Editing a nanobody against an abalone thioredoxin-like protein

A cysteine, the first of the closely spaced pair typical of thioredoxins, is the landmark of this site. It sits in a loop of the target, a thioredoxin-like protein from Haliotis (abalone). Both the structures and the effects of edits come from computer prediction, and none is measured.

Target sequence: MRHVRTRVDFDESLAVNHGKLVVVDFYRDGCPACKEMTPFLEFLSKDFMYRDIVFLKVNVDVNQETATACNVTFLPTFKFYRSRREVDQIEGADQSQLVAKIQKHM

Starting nanobody: EVQLVESGGGLVQPGGSLRLSCTASGMVTNIEEMGWYRQAPGNQRELAATITSGGTLNYADSVKGRFTISRDKNTVYLQMNSLKPEDTAVYYCHLDMDISPHLTKFYWGQGTQVTVSS

Modelled complex:
Amino acid sequence: MRHVRTRVDFDESLAVNHGKLVVVDFYRDGCPACKEMTPFLEFLSKDFMYRDIVFLKVNVDVNQETATACNVTFLPTFKFYRSRREVDQIEGADQSQLVAKIQKHM
Amino acid sequence: EVQLVESGGGLVQPGGSLRLSCTASGMVTNIEEMGWYRQAPGNQRELAATITSGGTLNYADSVKGRFTISRDKNTVYLQMNSLKPEDTAVYYCHLDMDISPHLTKFYWGQGTQVTVSS
Repeated sequence: MRHVRTRVDFDESLAVNHGKLVVVDFYRDGCPACKEMTPFLEFLSKDFMYRDIVFLKVNVDVNQETATACNVTFLPTFKFYRSRREVDQIEGADQSQLVAKIQKHM
Repeated sequence: EVQLVESGGGLVQPGGSLRLSCTASGMVTNIEEMGWYRQAPGNQRELAATITSGGTLNYADSVKGRFTISRDKNTVYLQMNSLKPEDTAVYYCHLDMDISPHLTKFYWGQGTQVTVSS
């Protein structure tokens, strides 16, 4: 999974993946609920079923500008983008909901 | 809604001391962590010092032995001693509140400038 460290890199990542579903995990290193989701997201990113989905990670402490621009105030937050537009989100660690929303938008 | 009110920044000579404080007000519940992150010009925001609800202290290696964090209820303090020019930064108060085992809400203060210059 690709870590996005700046606002510019985030905007570019959405641009180059135009037409693909982009799933962004907003997290913090010390957040227990975020740590719960990391191995699950890694598993999804390697699954052939989801090969056309782009998975990005944003550490809200490292890339604060992106977290602010996306109005992230809860952790973990998963945001779903298509063609630079947010199409859905999840606030909180819920593996079943993450899969359901991926399947909804894929 | 929660608001973070920071104070204690300013200009100090190398070797000097400052004491930062930050008070969380409003609907504050289940504080998991409070403390400060700092951001120098041209750099990313980085941890300076935090204290968890369980009393665990986390310090950046660059400040260990010089900075001391403590907390009294909804107020967190950072005693900064032996200040160096490289400590010059905006210091942002940080608050994590546990909403549930699966959801954390976090807040940032507006920042307070610390300048260490001869």

Numbering runs sequentially along each chain, without an antibody scheme. The target's cysteine is C31, and the site also takes in R28, the helix residues P32, A33 and E36, the stretches V60 to E65 and V72 to P76, and E91 to A93. The binder starts with CDR3 residues 102, 104 and 106 making backbone hydrogen bonds to target A93, L75 and T73, respectively.

Every edit is to the binder. Each round is compared with the baseline, the best design so far, and its edits are kept only if it becomes the new baseline.

Round 1. Would I regret ordering H102R with K105R, going by predicted binding?

Result: Probably; predicted binding gets worse. In the baseline, binder H102 hydrogen-bonds to target E36 and A93, while K105 rests against target T73 and F74. The variant cannot be placed with confidence, so contacts offer no explanation.

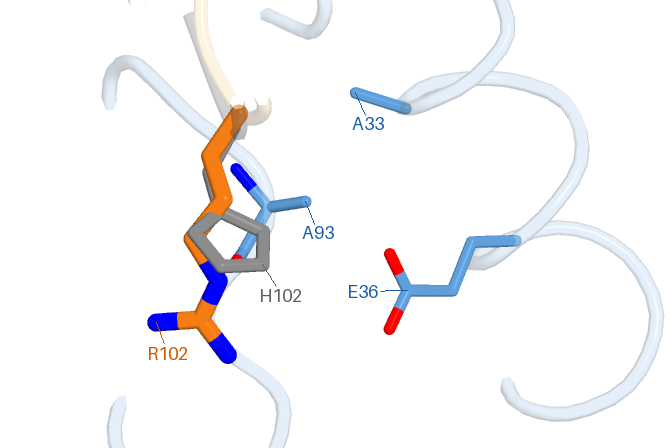
H102R near target A33, E36 and A93, with the old side chain gray, the new one orange and target residues blue. Only one of the repeated predictions is pictured each time, with dashes for its possible hydrogen bonds; the description keeps to bonds found in a majority of the models.

Round 2. Before I put H102Y and F106M on the order sheet, are they expected to hurt binding?

Result: No, they are expected to help greatly, and this becomes the baseline. Binder Y102 gives up the bond to target E36 but keeps its backbone bond and packs against A93. M106 loses target V60 while holding V72, T73 and L75, and binder E32 now meets target P32. Flexible methionine may fit this hydrophobic patch more easily than a rigid ring, though neither edit is tested alone.

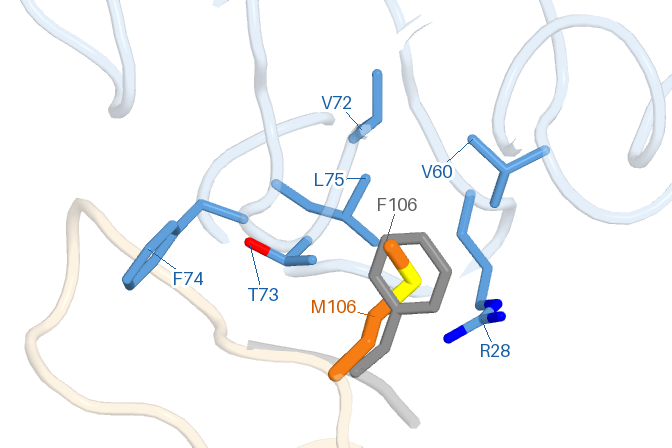
F106M with target R28, V60, V72, T73, F74 and L75.

Round 3. Does the E32N, L103R variant improve predicted binding?

Result: No, it is a regression. In CDR1, binder N32 trades contact with target P32 for a hydrogen bond to the G30 backbone. R103 keeps target F74 but loses the leucine's contact with E91, and binder Y102 stops packing against A93. A looser hold on this edge of the site may be the cost.

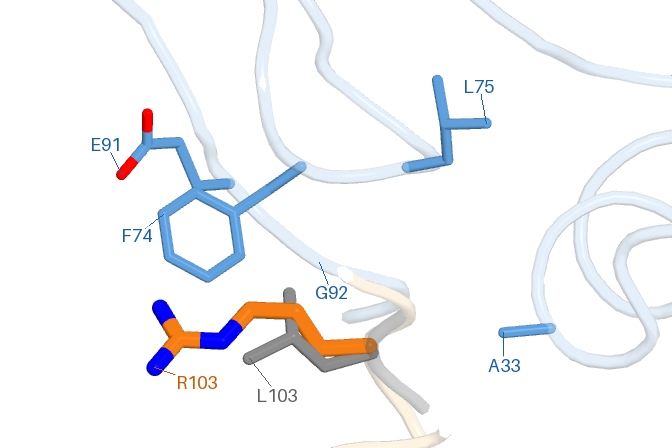
L103R with target A33, F74, L75, E91 and G92.

Round 4. Are N30G and K105R edits I would regret ordering?

Result: Not really; predicted binding is about the same, and the baseline stays. Binder position 30 has no lasting contact with the target in either form. Arginine at 105 lies against target F74 as lysine does, both offering the ring a long aliphatic stem.

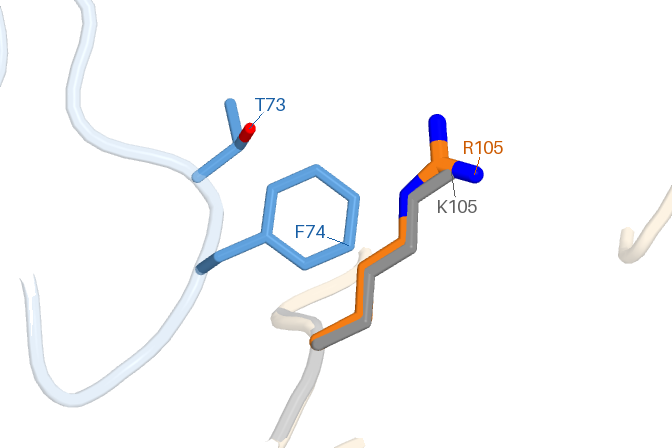
K105R beside target T73 and F74.

Round 5. Before I order M97Q with L103R, does the pair hurt binding?

Result: Yes, modelled binding suffers. Neither residue at binder position 97 steadily engages the target. R103 lies against target F74 and G92 but again lacks the contact with E91, a possible contributor to the loss.

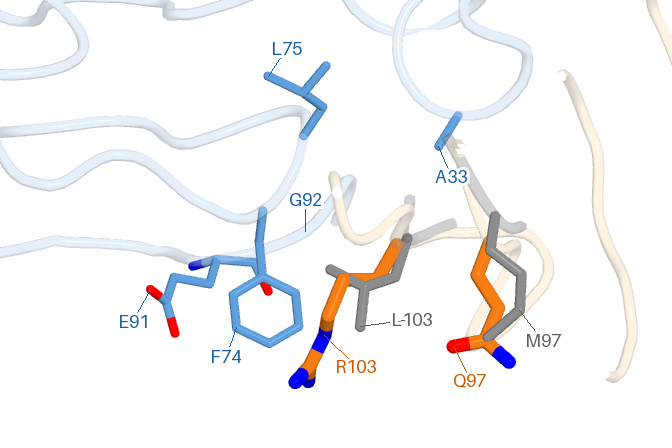
L103R and M97Q, with target A33, F74, L75, E91 and G92.

Round 6. Does D96A with L103R represent an improvement?

Result: Yes, predicted binding improves, making this the baseline. Binder A96 gives up the aspartate's salt bridge to target R28, and binder E32 and E33 form bridges there instead. E32 shifts from target P32 to G30, while binder H94 loses its bond to R28 and Y37 leaves target D61. R103 now covers target F74, E91 and G92 and hydrogen-bonds to the E91 backbone. Since L103R appears in two losing variants, removing the aspartate may allow a fit that suits the arginine.

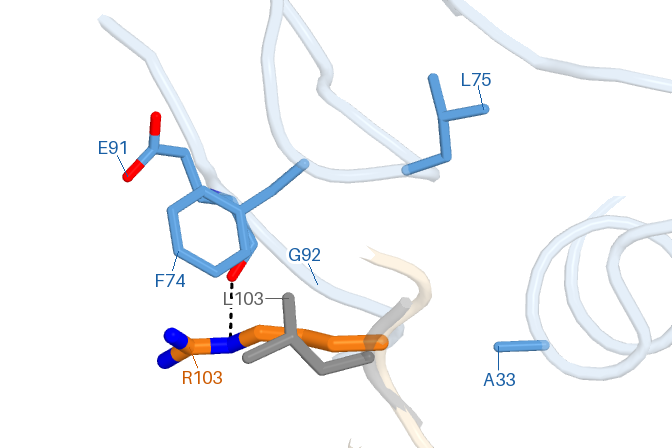
L103R among target A33, F74, L75, E91 and G92.

Round 7. Would I be sorry to order P101I with Y102S?

Result: Not really; computed binding hardly changes, so the baseline stands. Binder position 101 only grazes target A33 and E36 either way. S102 keeps the backbone bond to A93 and packs against it, suggesting that a ring is dispensable here. Binder R45 loses a hydrogen bond to target Q64.

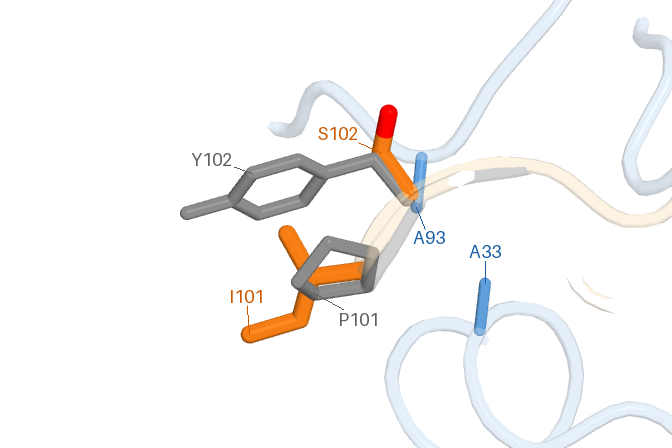
Y102S and P101I near target A33 and A93.

Round 8. Before P101R, Y102A, R103D and T104P go on the order sheet, do they hurt binding?

Result: Yes, predicted binding suffers badly, and no reliable pose emerges. Proline has no backbone NH, which could disrupt the pairing of binder 104 with target L75. Aspartate at 103 would also bring negative charge near target E91. With four edits, both explanations remain guesses.

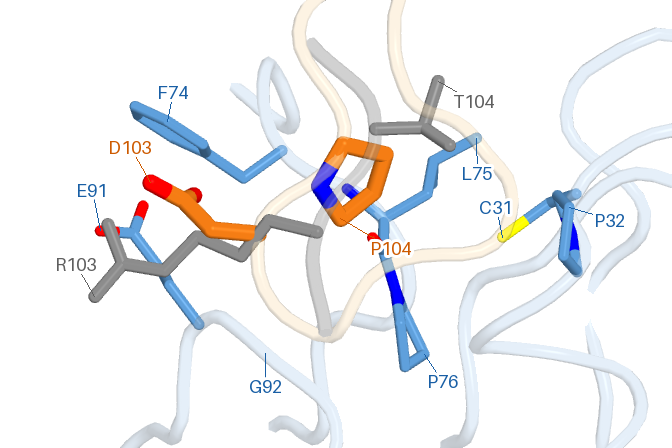
T104P and R103D, laid onto the earlier design's pose, with target C31, P32, F74, L75, P76, E91 and G92.

Round 9. Is the E32N, M97Q, Y102G, R103K variant an improvement?

Result: No, it is a predicted regression. Binder N32 merely brushes target G30 and P32, and both CDR1 salt bridges to R28 disappear. K103 keeps the arginine's packing without its bond to the E91 backbone, and binder I99 leaves target F74. G102 retains its backbone bond, and Q97 stays out of steady contact. New framework contacts with target D61 and Q64 apparently fail to compensate.

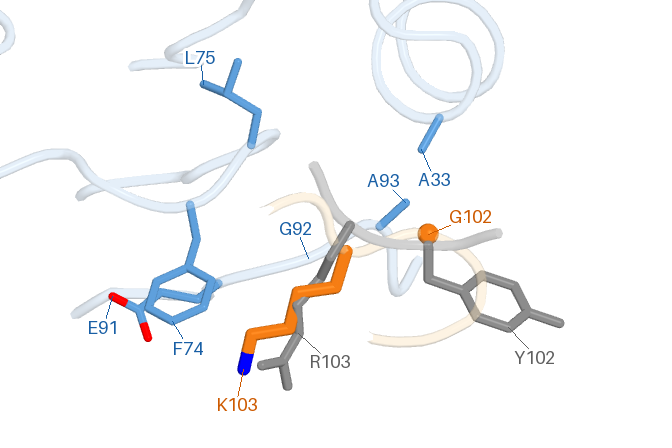
R103K and Y102G with target A33, F74, L75, E91, G92 and A93.

Round 10. Would I regret ordering E33Q, A96E, R103H and T104W together?

Result: Probably; predicted binding gets much worse, and the binder's placement is uncertain. E33Q removes a charge that pairs with target R28, though it also sits near the like-charged D61. H103 has less reach than arginine, and tryptophan may be too bulky beside target L75. No single cause can be picked out.

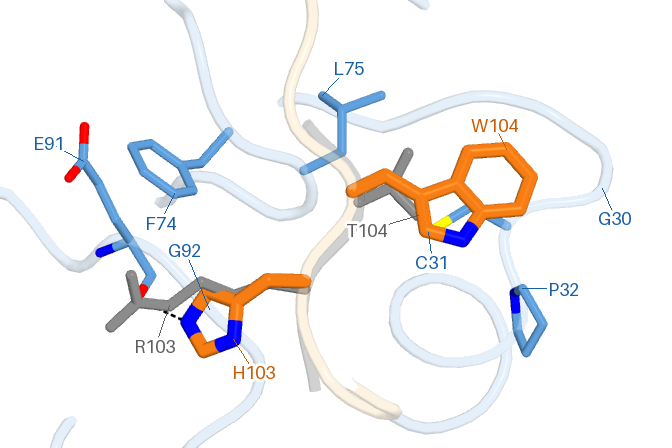
T104W and R103H with target G30, C31, P32, F74, L75, E91 and G92.

Round 11. Before I order M97Q with K105R, should I expect them to hurt binding?

Result: Yes, modelled binding suffers heavily. Binder Q97 has no steady partner, and R105 keeps the contact with target F74. Only the packing of binder E32 against target G30 is lost, which hardly explains so large a drop.

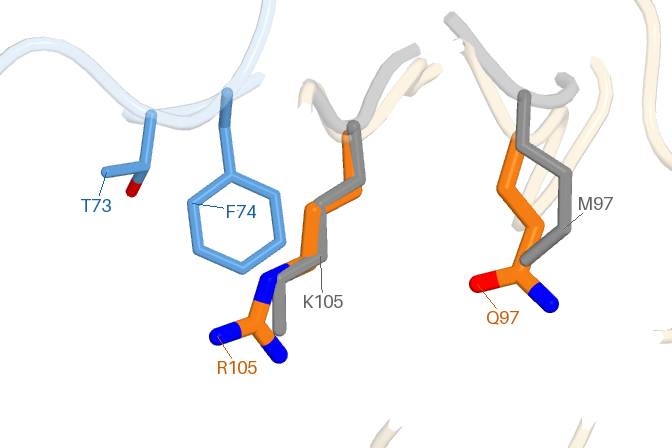
K105R and M97Q, with target T73 and F74.

Round 12. Does E32D with Y102E improve binding?

Result: No, the prediction is a regression. The shorter binder D32 keeps the salt bridge to target R28 but no longer reaches G30. E102 preserves the backbone bond to A93, yet its charge may be unwelcome near target E36.

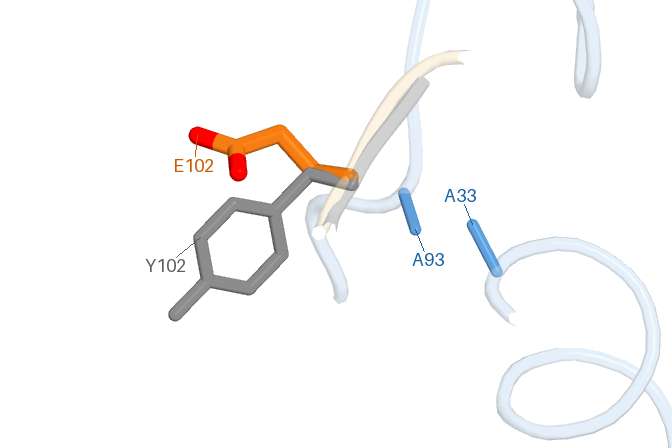
Y102E beside target A33 and A93.

Round 13. Is R103N with T104L an order I would regret?

Result: Probably; computed binding gets far worse. Binder N103 keeps target F74 and bonds to the A93 backbone, but lets go of E91 and G92. L104 adds contact with target C31, and binder H94 and K105 gain bonds to target R28 and T73. Binder E32 loses R28 and G30, and R45 loses Q64. Shortening residue 103 is one plausible cause.

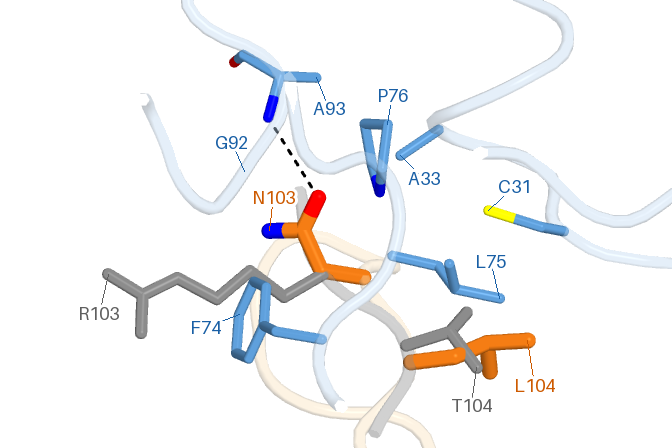
R103N and T104L with target C31, A33, F74, L75, P76, G92 and A93.

Round 14. Before I add E32D and R103S to the order, do they hurt binding?

Result: Yes, predicted binding suffers greatly. Binder S103 only skims the target, losing the arginine's hold on F74, E91 and G92. D32 again keeps target R28 without G30, and binder R45 loses its bond to Q64. Serine seems too short to span this surface.

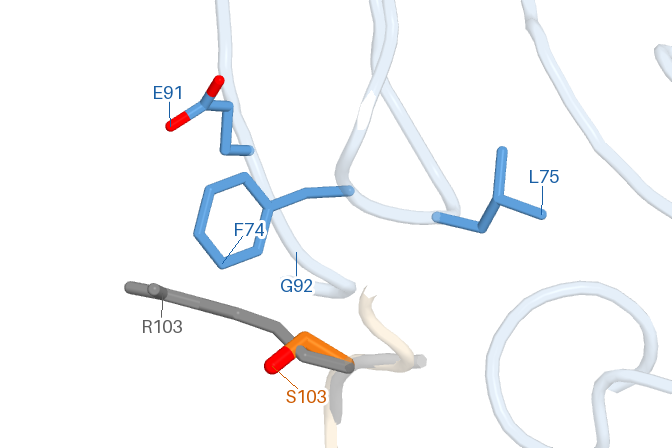
R103S with target F74, L75, E91 and G92.

Round 15. Does the E32N, T52S, M97Q, K105R variant represent an improvement?

Result: Yes, a predicted improvement, and all four edits enter the baseline. Binder N32 exchanges the salt bridge with target R28 for a hydrogen bond to the G30 backbone. S52, in CDR2, and Q97 make no steady contact, while R105 stays on target F74. In the framework, Y37 regains target D61, and Q44 bonds to the backbone of Q64 and E65. M97Q and K105R fare badly as a pair in round 11, so E32N, T52S or both appear to change their effect.

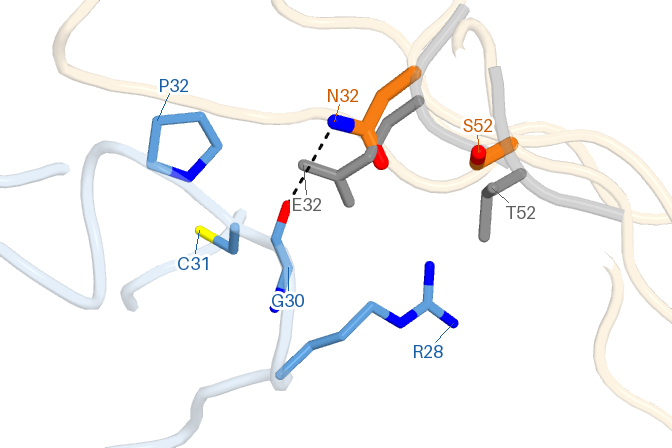
E32N and T52S, with target R28, G30, C31 and P32.

Round 16. Would I regret ordering Y102H with T104L?

Result: No, they improve predicted binding and join the baseline. Restored binder H102 bonds to target E36 while keeping both contacts with A93. L104 retains the backbone bond to L75 and adds packing against C31 and L75, nonpolar neighbours that should suit leucine better than threonine. Either edit could supply the gain. Unlike in round 13, the leucine here has R103 beside it.

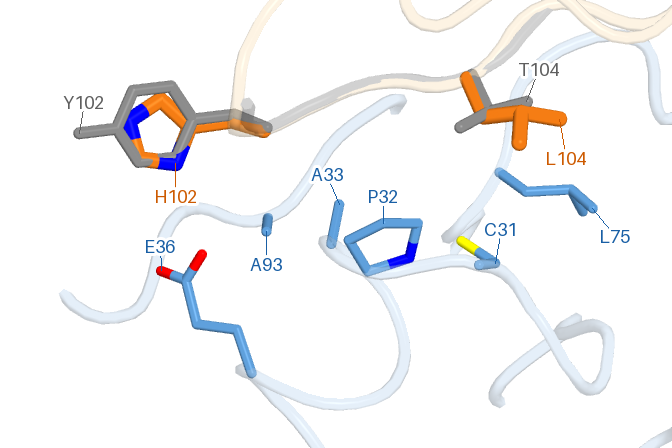
Y102H and T104L with target C31, P32, A33, E36, L75 and A93.

Round 17. Before A96I and L104M go on the order sheet, do they hurt binding?

Result: Yes, computed binding suffers. Binder I96 presses against target R28, which alanine scarcely reaches, and M104 keeps C31 but loses packing on L75. Binder R45 gains packing on target Q64, but N32 loses its bond to G30, and Y37 loses its R28 bond and D61 packing. Extra bulk at 96 may disturb these neighbours.

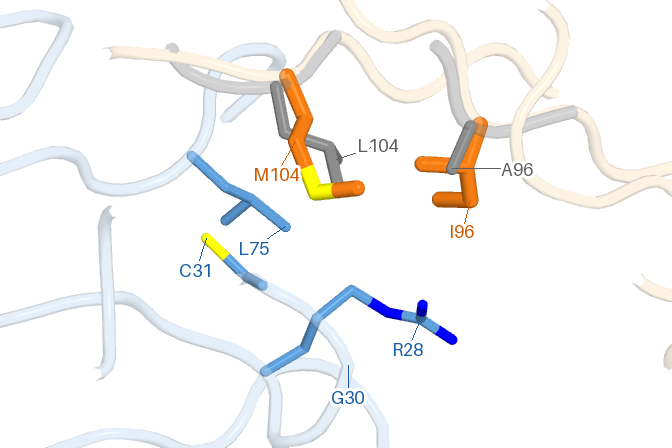
L104M and A96I with target R28, G30, C31 and L75.

The best design overall comes from round 16. It carries E32N, T52S, D96A, M97Q, L103R, T104L, K105R and F106M, has a confidently modelled interface, and is predicted to bind far better than the start.

Final nanobody: EVQLVESGGGLVQPGGSLRLSCTASGMVTNINEMGWYRQAPGNQRELAATISSGGTLNYADSVKGRFTISRDKNTVYLQMNSLKPEDTAVYYCHLAQDISPHRLRMYWGQGTQVTVSS

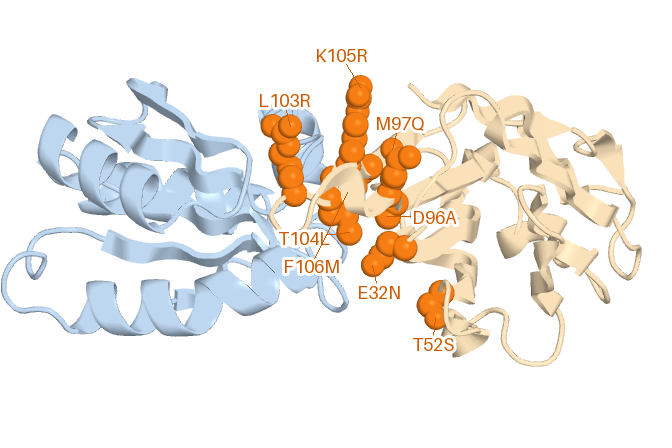
The final complex, with the target pale blue, the binder pale orange and side chains that differ from the start as orange spheres.

For this target, the predictions favor a CDR3 whose backbone pairs with target A93, L75 and T73 through binder positions 102, 104 and 106. Along that stretch they favor a long arginine at 103 across target F74, E91 and G92, leucine at 104 against C31 and L75, and methionine at 106 over V60, V72 and L75. Binder I99 and R105 also flank F74. Position 102 is more tolerant, with histidine able to reach target E36.

Around target R28, the favored arrangement is a small alanine at binder 96, hydrogen bonds from binder Y37 and H94, and N32 bonding to the nearby G30 backbone. Framework Y37, Q44 and R45 hold the target stretch from D61 to E65.

The predictions disfavor variants with shorter or acidic residues replacing R103, proline or tryptophan at 104, glutamate at 102, or larger residues replacing A96. All of these come with other edits, so they are cautions about combinations, and a side chain is best judged together with its neighbours.